Biochemist: A tryptophan on a strand stands out at this site on 7,8-dihydroneopterin aldolase, a folate-pathway enzyme from Bacillales.

The target sequence is: MDYIHVKDMEFWGNHGVFPEETRLGQRFRLSVSLALSLKEAGELDDLNKSVNYGDVFMRCERIMEGSPVKLLETLAETVANDLLTTYKGLVEGCRVEVIKPDPPIPGHYKEVSVEITRGRFS

The starting minibinder, 63 residues long, is: GYDNLNKDERRIAHLLVKRYKENLDDEEVKEDAKEQMQEILGLSMDEYIEEFKPYLDRVFLRR

Predicted starting complex, target first:
């Protein structure tokens, strides 16, 4: 299994359960990994046999900077479903990590995140 | 007011508050952040922080 990684994309969104998260917004980071064979694309130098990571970024941006949702899990699931549906027949699985760098949660830690895997990833 | 900020302005406000709160022992950095808040956004840093204090304390003061 080969992979395309789009790492540490940063977006501004109004997701969260706190009213101030919805009102003020905050930054989010998103990393995705797409599981597919890259052999034919590499041998033929053919983008049609691969995934355009510019398109991946734009699709992620639309979701992450779009309509607010409450949970990071919801963001991750929505991204995963969109990518697997969009690249059906080429991408077999994906890993999605959604990071909230500045959560309004008391304590000493760096950040919170959720990570999901969907389809045939490994 | 605060509700009139667009996305880019809200991002700038967040960054300025972060800079201010993360440098409480550096008066030059704090004053610069307050000045930028006023110049760029037309907002008082002190009033903004007081308005959203419980939330901003949860985001920044634990770090």
């Amino acid at each position: 299994m080969d992979y395309i990684h789009v790492k540490d994309m940063e977006f501004w969104g109004n997701h969260g359960v706190f009213p101030e998260e919805t009102r003020l917004g905050q930054r989010f980071r998103l990393s995705v990994s797409l599981a597919l064979s890259l052999k034919e694309a590499g041998e033929l130098d053919d983008l049609n046999k691969s995934v355009n990571y510019g398109d991946v970024f734009m699709r992620c941006e639309r979701i992450m900077e779009g309509s607010p949702v409450k949970l990071l899990e919801t963001l991750a699931e929505t991204v995963a479903n969109d990518l697997l549906t969009t690249y059906k027949g080429l991408v077999e699985g994906c890993r999605v990590e959604v990071i909230k760098p500045d959560p309004p949660i008391p304590g000493h830690y760096k950040e919170v995140s959720v990570e999901i895997t969907r389809g045939r990833f490994s | 007011g605060y509700d009139n900020l667009n996305k880019d302005e809200r991002r700038i406000a967040h960054l300025l508050v972060k800079r201010y709160k993360e440098n409480l022992d550096d008066e030059e950095v704090k004053e610069d952040a307050k000045e930028q808040m006023q110049e760029i956004l037309g907002l008082s840093m002190d009033e903004y922080i007081e308005e959203f204090k419980p939330y901003l304390d949860r985001v920044f003061l634990r770090r």

Structural biologist: The structures and binding changes here are all computed, not measured. Each variant is built on the best design so far, the incumbent, and compared with it.

Biochemist: Binder R10, in helix 1, rests on target W12 and hydrogen-bonds to the backbone of target R23. Any binding benefit from R10→Y?

Structural biologist: No predicted benefit, no harm, so the incumbent stays. The tyrosine's placement is uncertain, and I can't say what it touches.

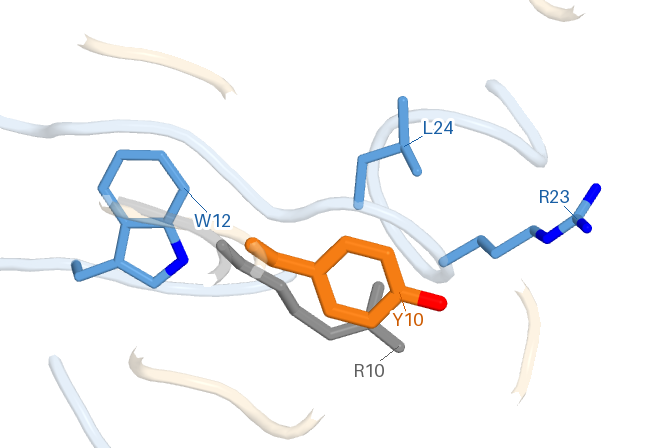
R10→Y near target W12, R23 and L24, with the old side chain gray, the new one orange and target residues blue. Each close-up shows one of several predicted models, with close polar atoms joined by dashes; some don't hold up in repeat predictions, and the text doesn't count them.

Biochemist: Binder R11 also lies against target W12. Is R11→M a good idea or a bad one?

Structural biologist: Neither, really. Predicted binding holds steady, and the swap isn't kept. Methionine lies on W12 too, suggesting that either long side chain can supply that contact.

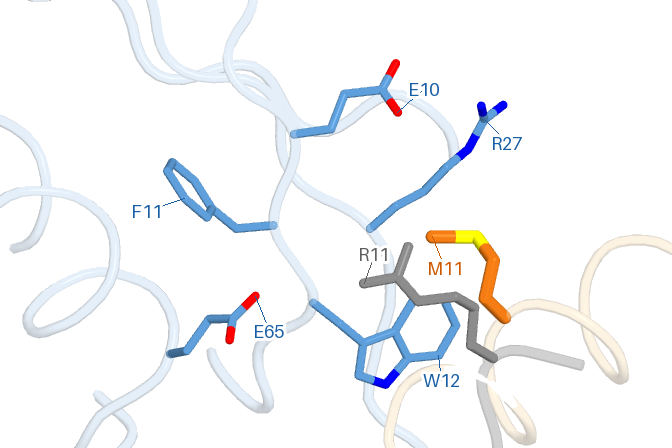
R11→M beside target W12, R27 and E65.

Biochemist: Binder L15, in helix 1, has no lasting contact with the target. Is L15→D harmful or helpful to the complex?

Structural biologist: Helpful, by a large predicted margin, and this becomes the incumbent. The aspartate forms a salt bridge with target R27. That new charge pair probably explains the gain, even though binder R11 now sits near the same positive residue.

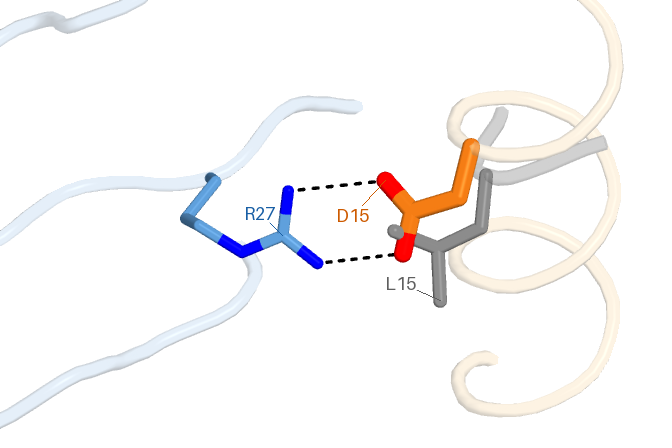
L15→D with target R27.

Biochemist: How does binding shift, if at all, with R10→H plus E51→P? R10 contacts target W12 and R23, while binder E51, in helix 3, only grazes R23.

Structural biologist: It shifts sharply downward in the prediction, so neither is kept. Neither new residue can be placed reliably. Proline may disrupt helix 3, but I can't separate its effect from the histidine's.

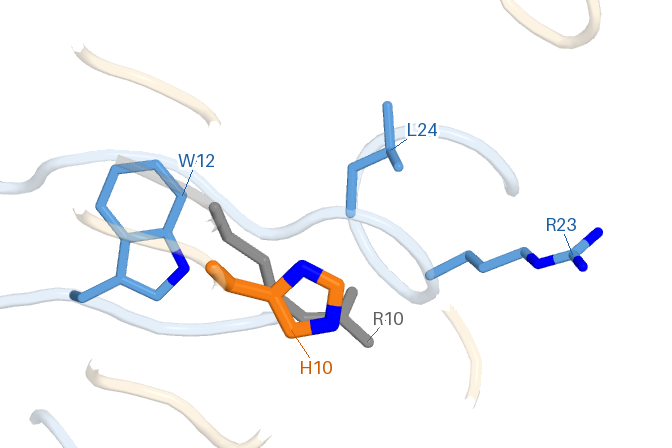
R10→H near target W12, R23 and L24.

Biochemist: Then binder R10 still meets target W12 and the R23 backbone. Any benefit from R10→Q?

Structural biologist: Yes, a predicted benefit, and Q10 joins D15 in the incumbent. Glutamine keeps both contacts, adds hydrogen bonds to target W12 and N14, and touches target L24. Binder K7 trades its salt bridge with target E65 for a hydrogen bond to N14, and binder Y48 settles against L24. An amide can both donate and accept hydrogen bonds, which likely suits this spot.

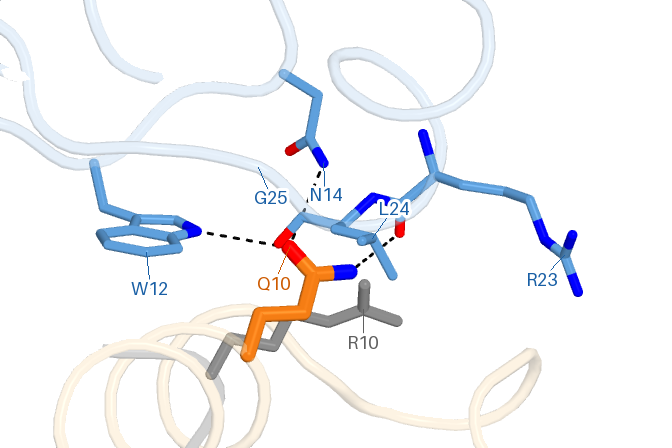
R10→Q among target W12, N14, R23 and L24.

Biochemist: Binder H14 touches target W12 and D102, hydrogen-bonding to the latter, and binder Y48 leans on target L24. H14→Y with Y48→F: good idea or bad?

Structural biologist: Neither. Modelled binding is about level, and the incumbent stands. Both new rings reproduce the old contacts, which may be why the pair is tolerated, although binder Q10 loses its bond to the backbone of target R23.

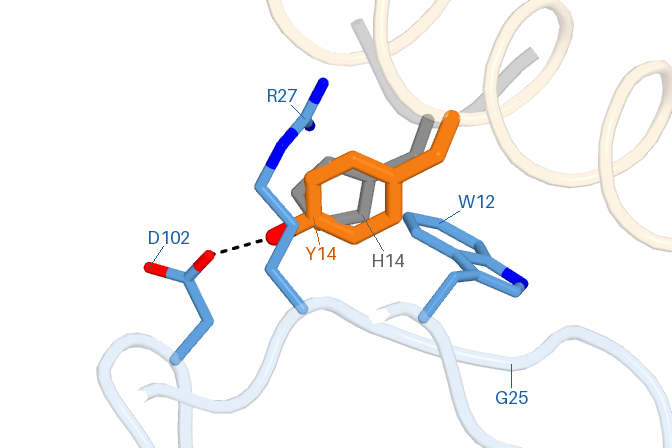
H14→Y beside target W12, R27 and D102.

Biochemist: Is K7→N with Y48→L harmful or helpful? K7, in helix 1, lies on target W12 and bonds to N14, while Y48 meets target L24 from helix 3.

Structural biologist: Very harmful, by prediction, so both are dropped. The asparagine still touches W12 and bonds to the backbones of target W12 and E65, but not to N14. The leucine makes no steady contact, and binder Q10 lets go of target L24 and the R23 backbone. Looser packing around L24 may contribute, though neither swap can be blamed alone.

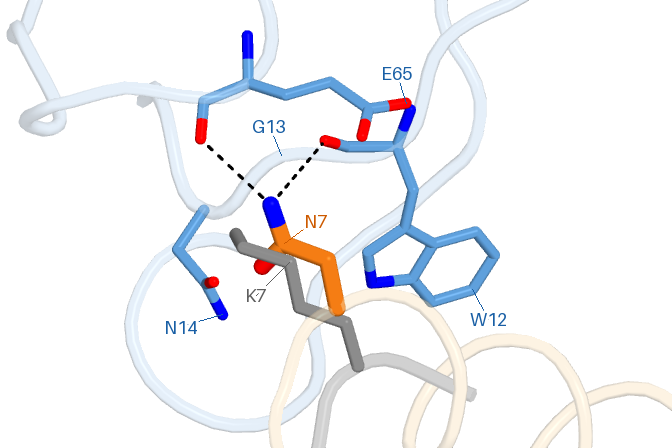
K7→N near target W12, N14 and E65.

Biochemist: Binder F52, in helix 3, sits against target R23 and L24. How does binding shift with F52→K?

Structural biologist: Steeply downward in the model, so F52 stays. There is no trustworthy position for the lysine. Plausibly, it costs a nonpolar surface against L24 while bringing positive charge toward R23.

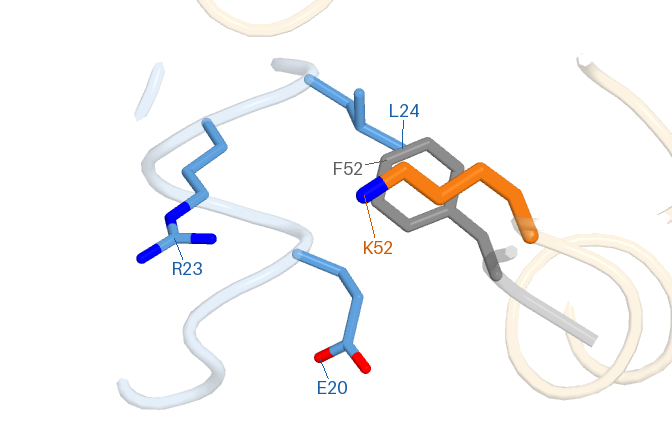
F52→K near target E20, R23 and L24.

Biochemist: Binder R58, in helix 3, touches target P104 and P106 and bonds to the P104 backbone. Binder R62, in the tail loop, touches target G107 and Y109. Any benefit from R58→A with R62→P?

Structural biologist: Yes, a computed benefit, and the incumbent takes both. Alanine keeps the contacts with both target prolines, and the backbone of binder P62 hydrogen-bonds to target H108. Binder L61 now meets target P106 and G107, while binder R63 gives up a salt bridge with target D102 and bonds to the P103 backbone. The tail may fit this target loop better, but the credit belongs to the pair.

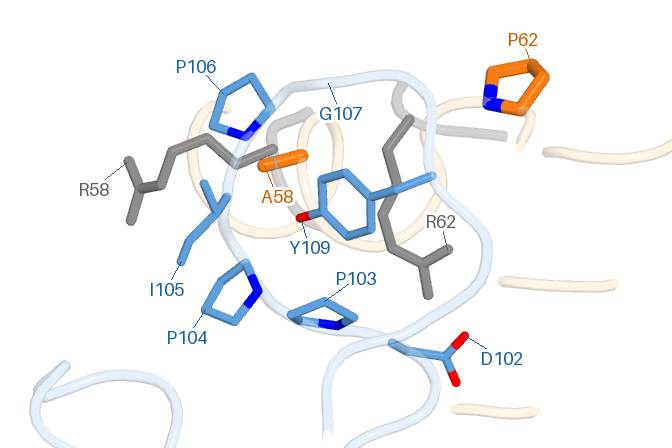
R58→A and R62→P along target P104, P106, G107 and Y109.

Biochemist: What about F52→M, replacing the ring on target R23 and L24: good idea or bad?

Structural biologist: Bad idea; predicted binding drops a long way, and the incumbent holds. Methionine only brushes L24, and binder Y48 loses its contact there too. A flexible chain seems a poor substitute for the flat ring.

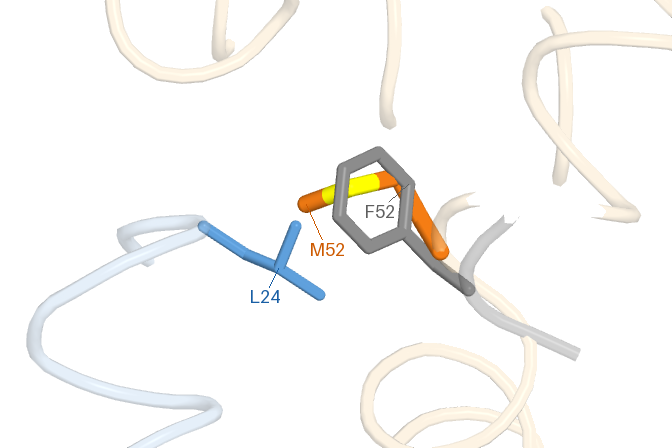
F52→M beside target L24, with the old binder laid onto the new pose.

Biochemist: Binder Y55, also in helix 3, nestles among target E20, E21, L24 and P104. Is Y55→R harmful or helpful?

Structural biologist: Strongly harmful in the prediction, so Y55 remains. The arginine's position is unresolved. Despite the nearby glutamates, I infer that a ring spanning the target's helix and loop matters more than a positive charge.

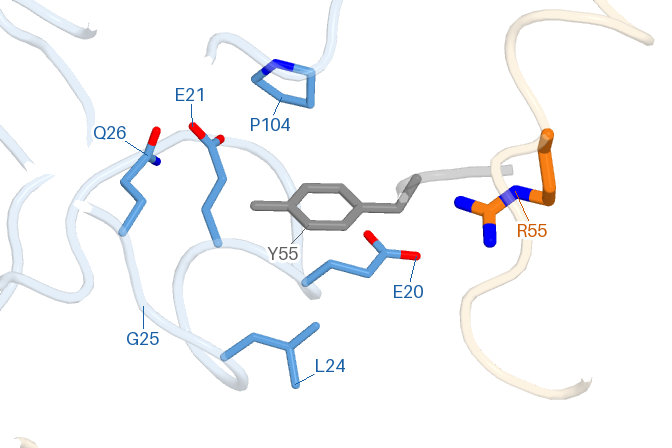
Y55→R near target E20, E21, L24 and P104, with the variant laid onto the earlier design's pose.

Biochemist: Binder R11 now touches target W12 and R27, close to the latter's like charge. How does binding shift with R11→M on this incumbent?

Structural biologist: It isn't predicted to shift appreciably, so R11 stays. Methionine touches both residues, and binder K7 moves its hydrogen bond from target N14 to the backbone of target E65. Removing the like charge apparently buys little.

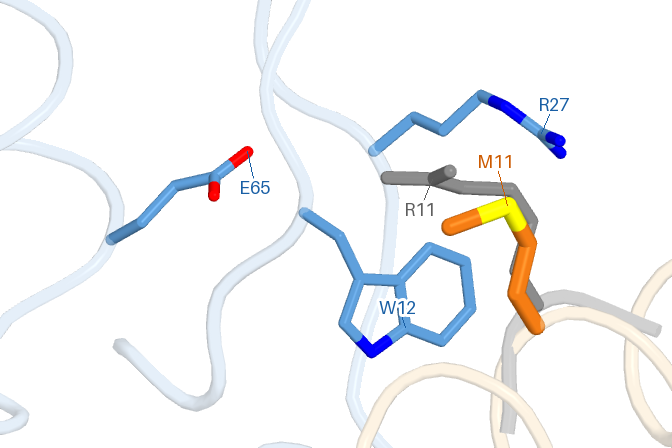
R11→M with target W12, R27 and E65.

Biochemist: Any benefit from R11→E together with F52→M? The arginine lies on target W12 and R27, the phenylalanine on target R23 and L24.

Structural biologist: None. The pair is a large predicted liability and is set aside. Yet glutamate keeps the packing and forms a salt bridge with R27, methionine touches R23 and L24, and binder E51 pairs with R23. Those contacts don't explain the loss. F52→M is the likelier cause, since it fares badly alone.

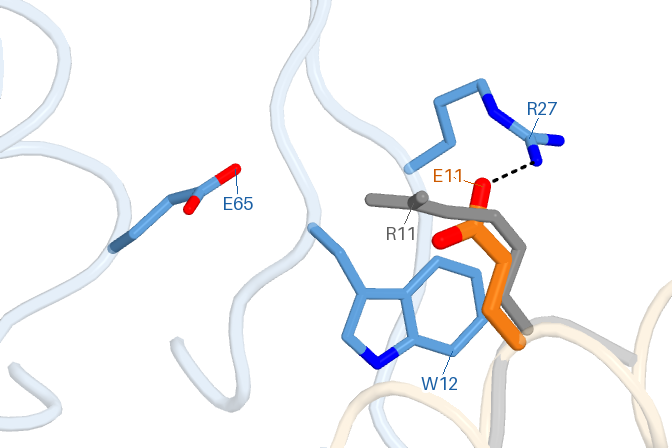
R11→E near target W12, R27 and E65.

Biochemist: Binder Q10 bonds to target W12, N14 and the R23 backbone, and lies against W12 and L24. Q10→V: good idea or bad?

Structural biologist: Bad idea; expected affinity falls greatly, and Q10 is retained. Valine keeps only the L24 contact, while binder K7 loses its N14 bond and binder Y48 leaves L24. A short nonpolar side chain presumably can't sustain that network.

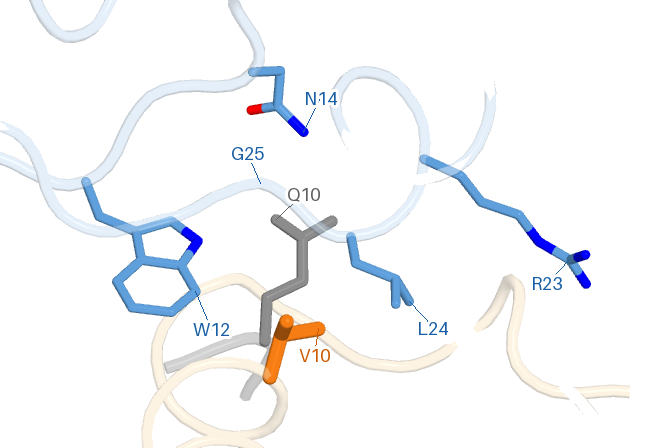
Q10→V among target W12, N14, R23 and L24.

Biochemist: Is F52→E harmful or helpful, given that the ring lies on target R23 and L24?

Structural biologist: Severely harmful, as modelled, and it isn't adopted. Glutamate touches L24 and forms a salt bridge with R23, but it sits near the negative target E20, and binder D3 loses its own bridge to R23. Exchanging one charge pair for another probably can't repay the loss of the ring.

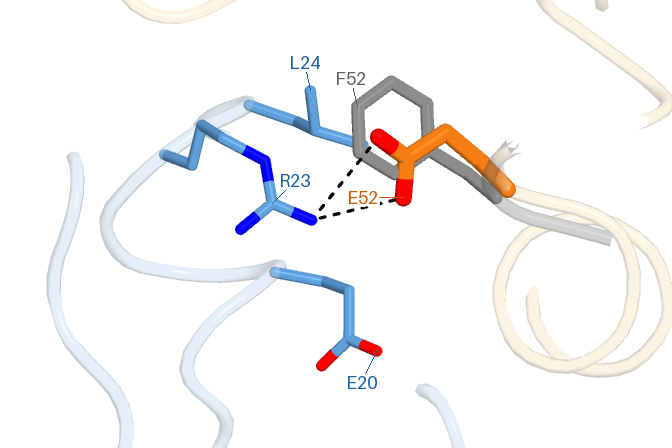
F52→E beside target E20, R23 and L24.

Biochemist: And how does binding shift with F52→Y, at that same contact with target R23 and L24?

Structural biologist: Downward in the prediction, though less than with the other swaps there, so F52 stays. Tyrosine keeps both contacts, but binder Q10 loses its bond to the R23 backbone, and binder K7 switches from target N14 to the backbone of target E65. The ring likely preserves the packing while the hydroxyl disturbs the fit.

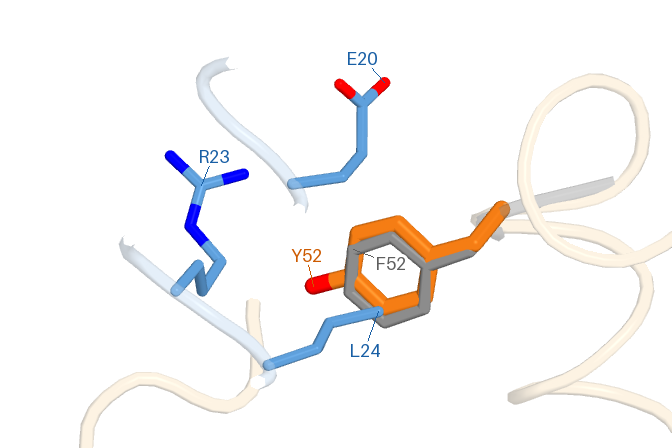
F52→Y with target E20, R23 and L24.

Biochemist: Binder K7 touches target W12 and E65 and bonds to N14, and binder R11 touches target W12 and R27. Any benefit from K7→F with R11→H?

Structural biologist: None. It's a major computed liability, and the incumbent is unchanged. Phenylalanine lies on W12 and E65 but can't bond to N14. Histidine touches W12 and hydrogen-bonds to R27, and binder Q10 loses its bond to the backbone of target R23. Since position 11 tolerates methionine, I suspect the loss of lysine, but no variant isolates it.

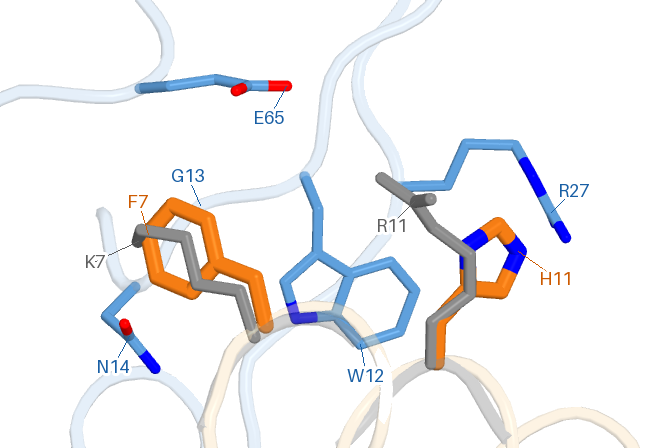
K7→F and R11→H near target W12, N14, R27 and E65.

Biochemist: Which design ranks best overall?

Structural biologist: The one carrying R10→Q, L15→D, R58→A and R62→P. It is predicted to bind far better than the start, and its interface is modelled with confidence.

Its sequence is: GYDNLNKDEQRIAHDLVKRYKENLDDEEVKEDAKEQMQEILGLSMDEYIEEFKPYLDAVFLPR

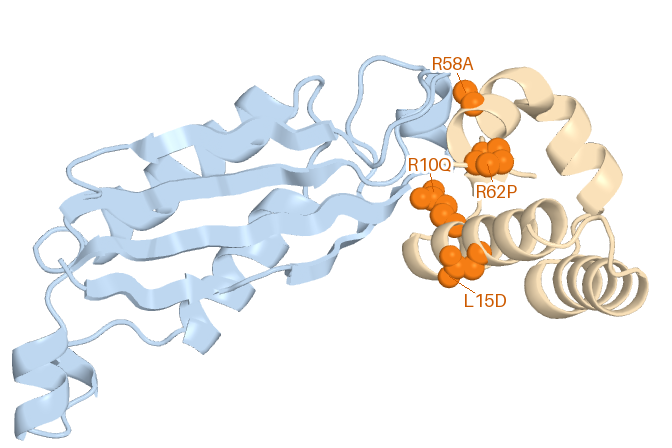
The whole final complex, with the target pale blue, the binder pale orange and side chains that differ from the start as orange spheres.

Biochemist: So what does this target want from a binder?

Structural biologist: On helix 1, the predictions favor an aspartate at 15 facing target R27 and a glutamine at 10 bonding to target W12, N14 and the R23 backbone. Position 11 accepts arginine or methionine against W12. On helix 3, they favor aromatic rings around target L24: phenylalanine at 52, tyrosine at 55, and probably either at 48. Beside the target's proline-rich loop, they favor alanine at 58 together with proline at 62.

They argue against valine at 10, arginine at 55, and charged or flexible side chains at 52, where even tyrosine costs something. Replacing binder K7 or putting proline at 51 also looks risky, though that evidence comes only from paired swaps. In these predictions, a new salt bridge helps at a previously idle position but doesn't make up for a lost ring.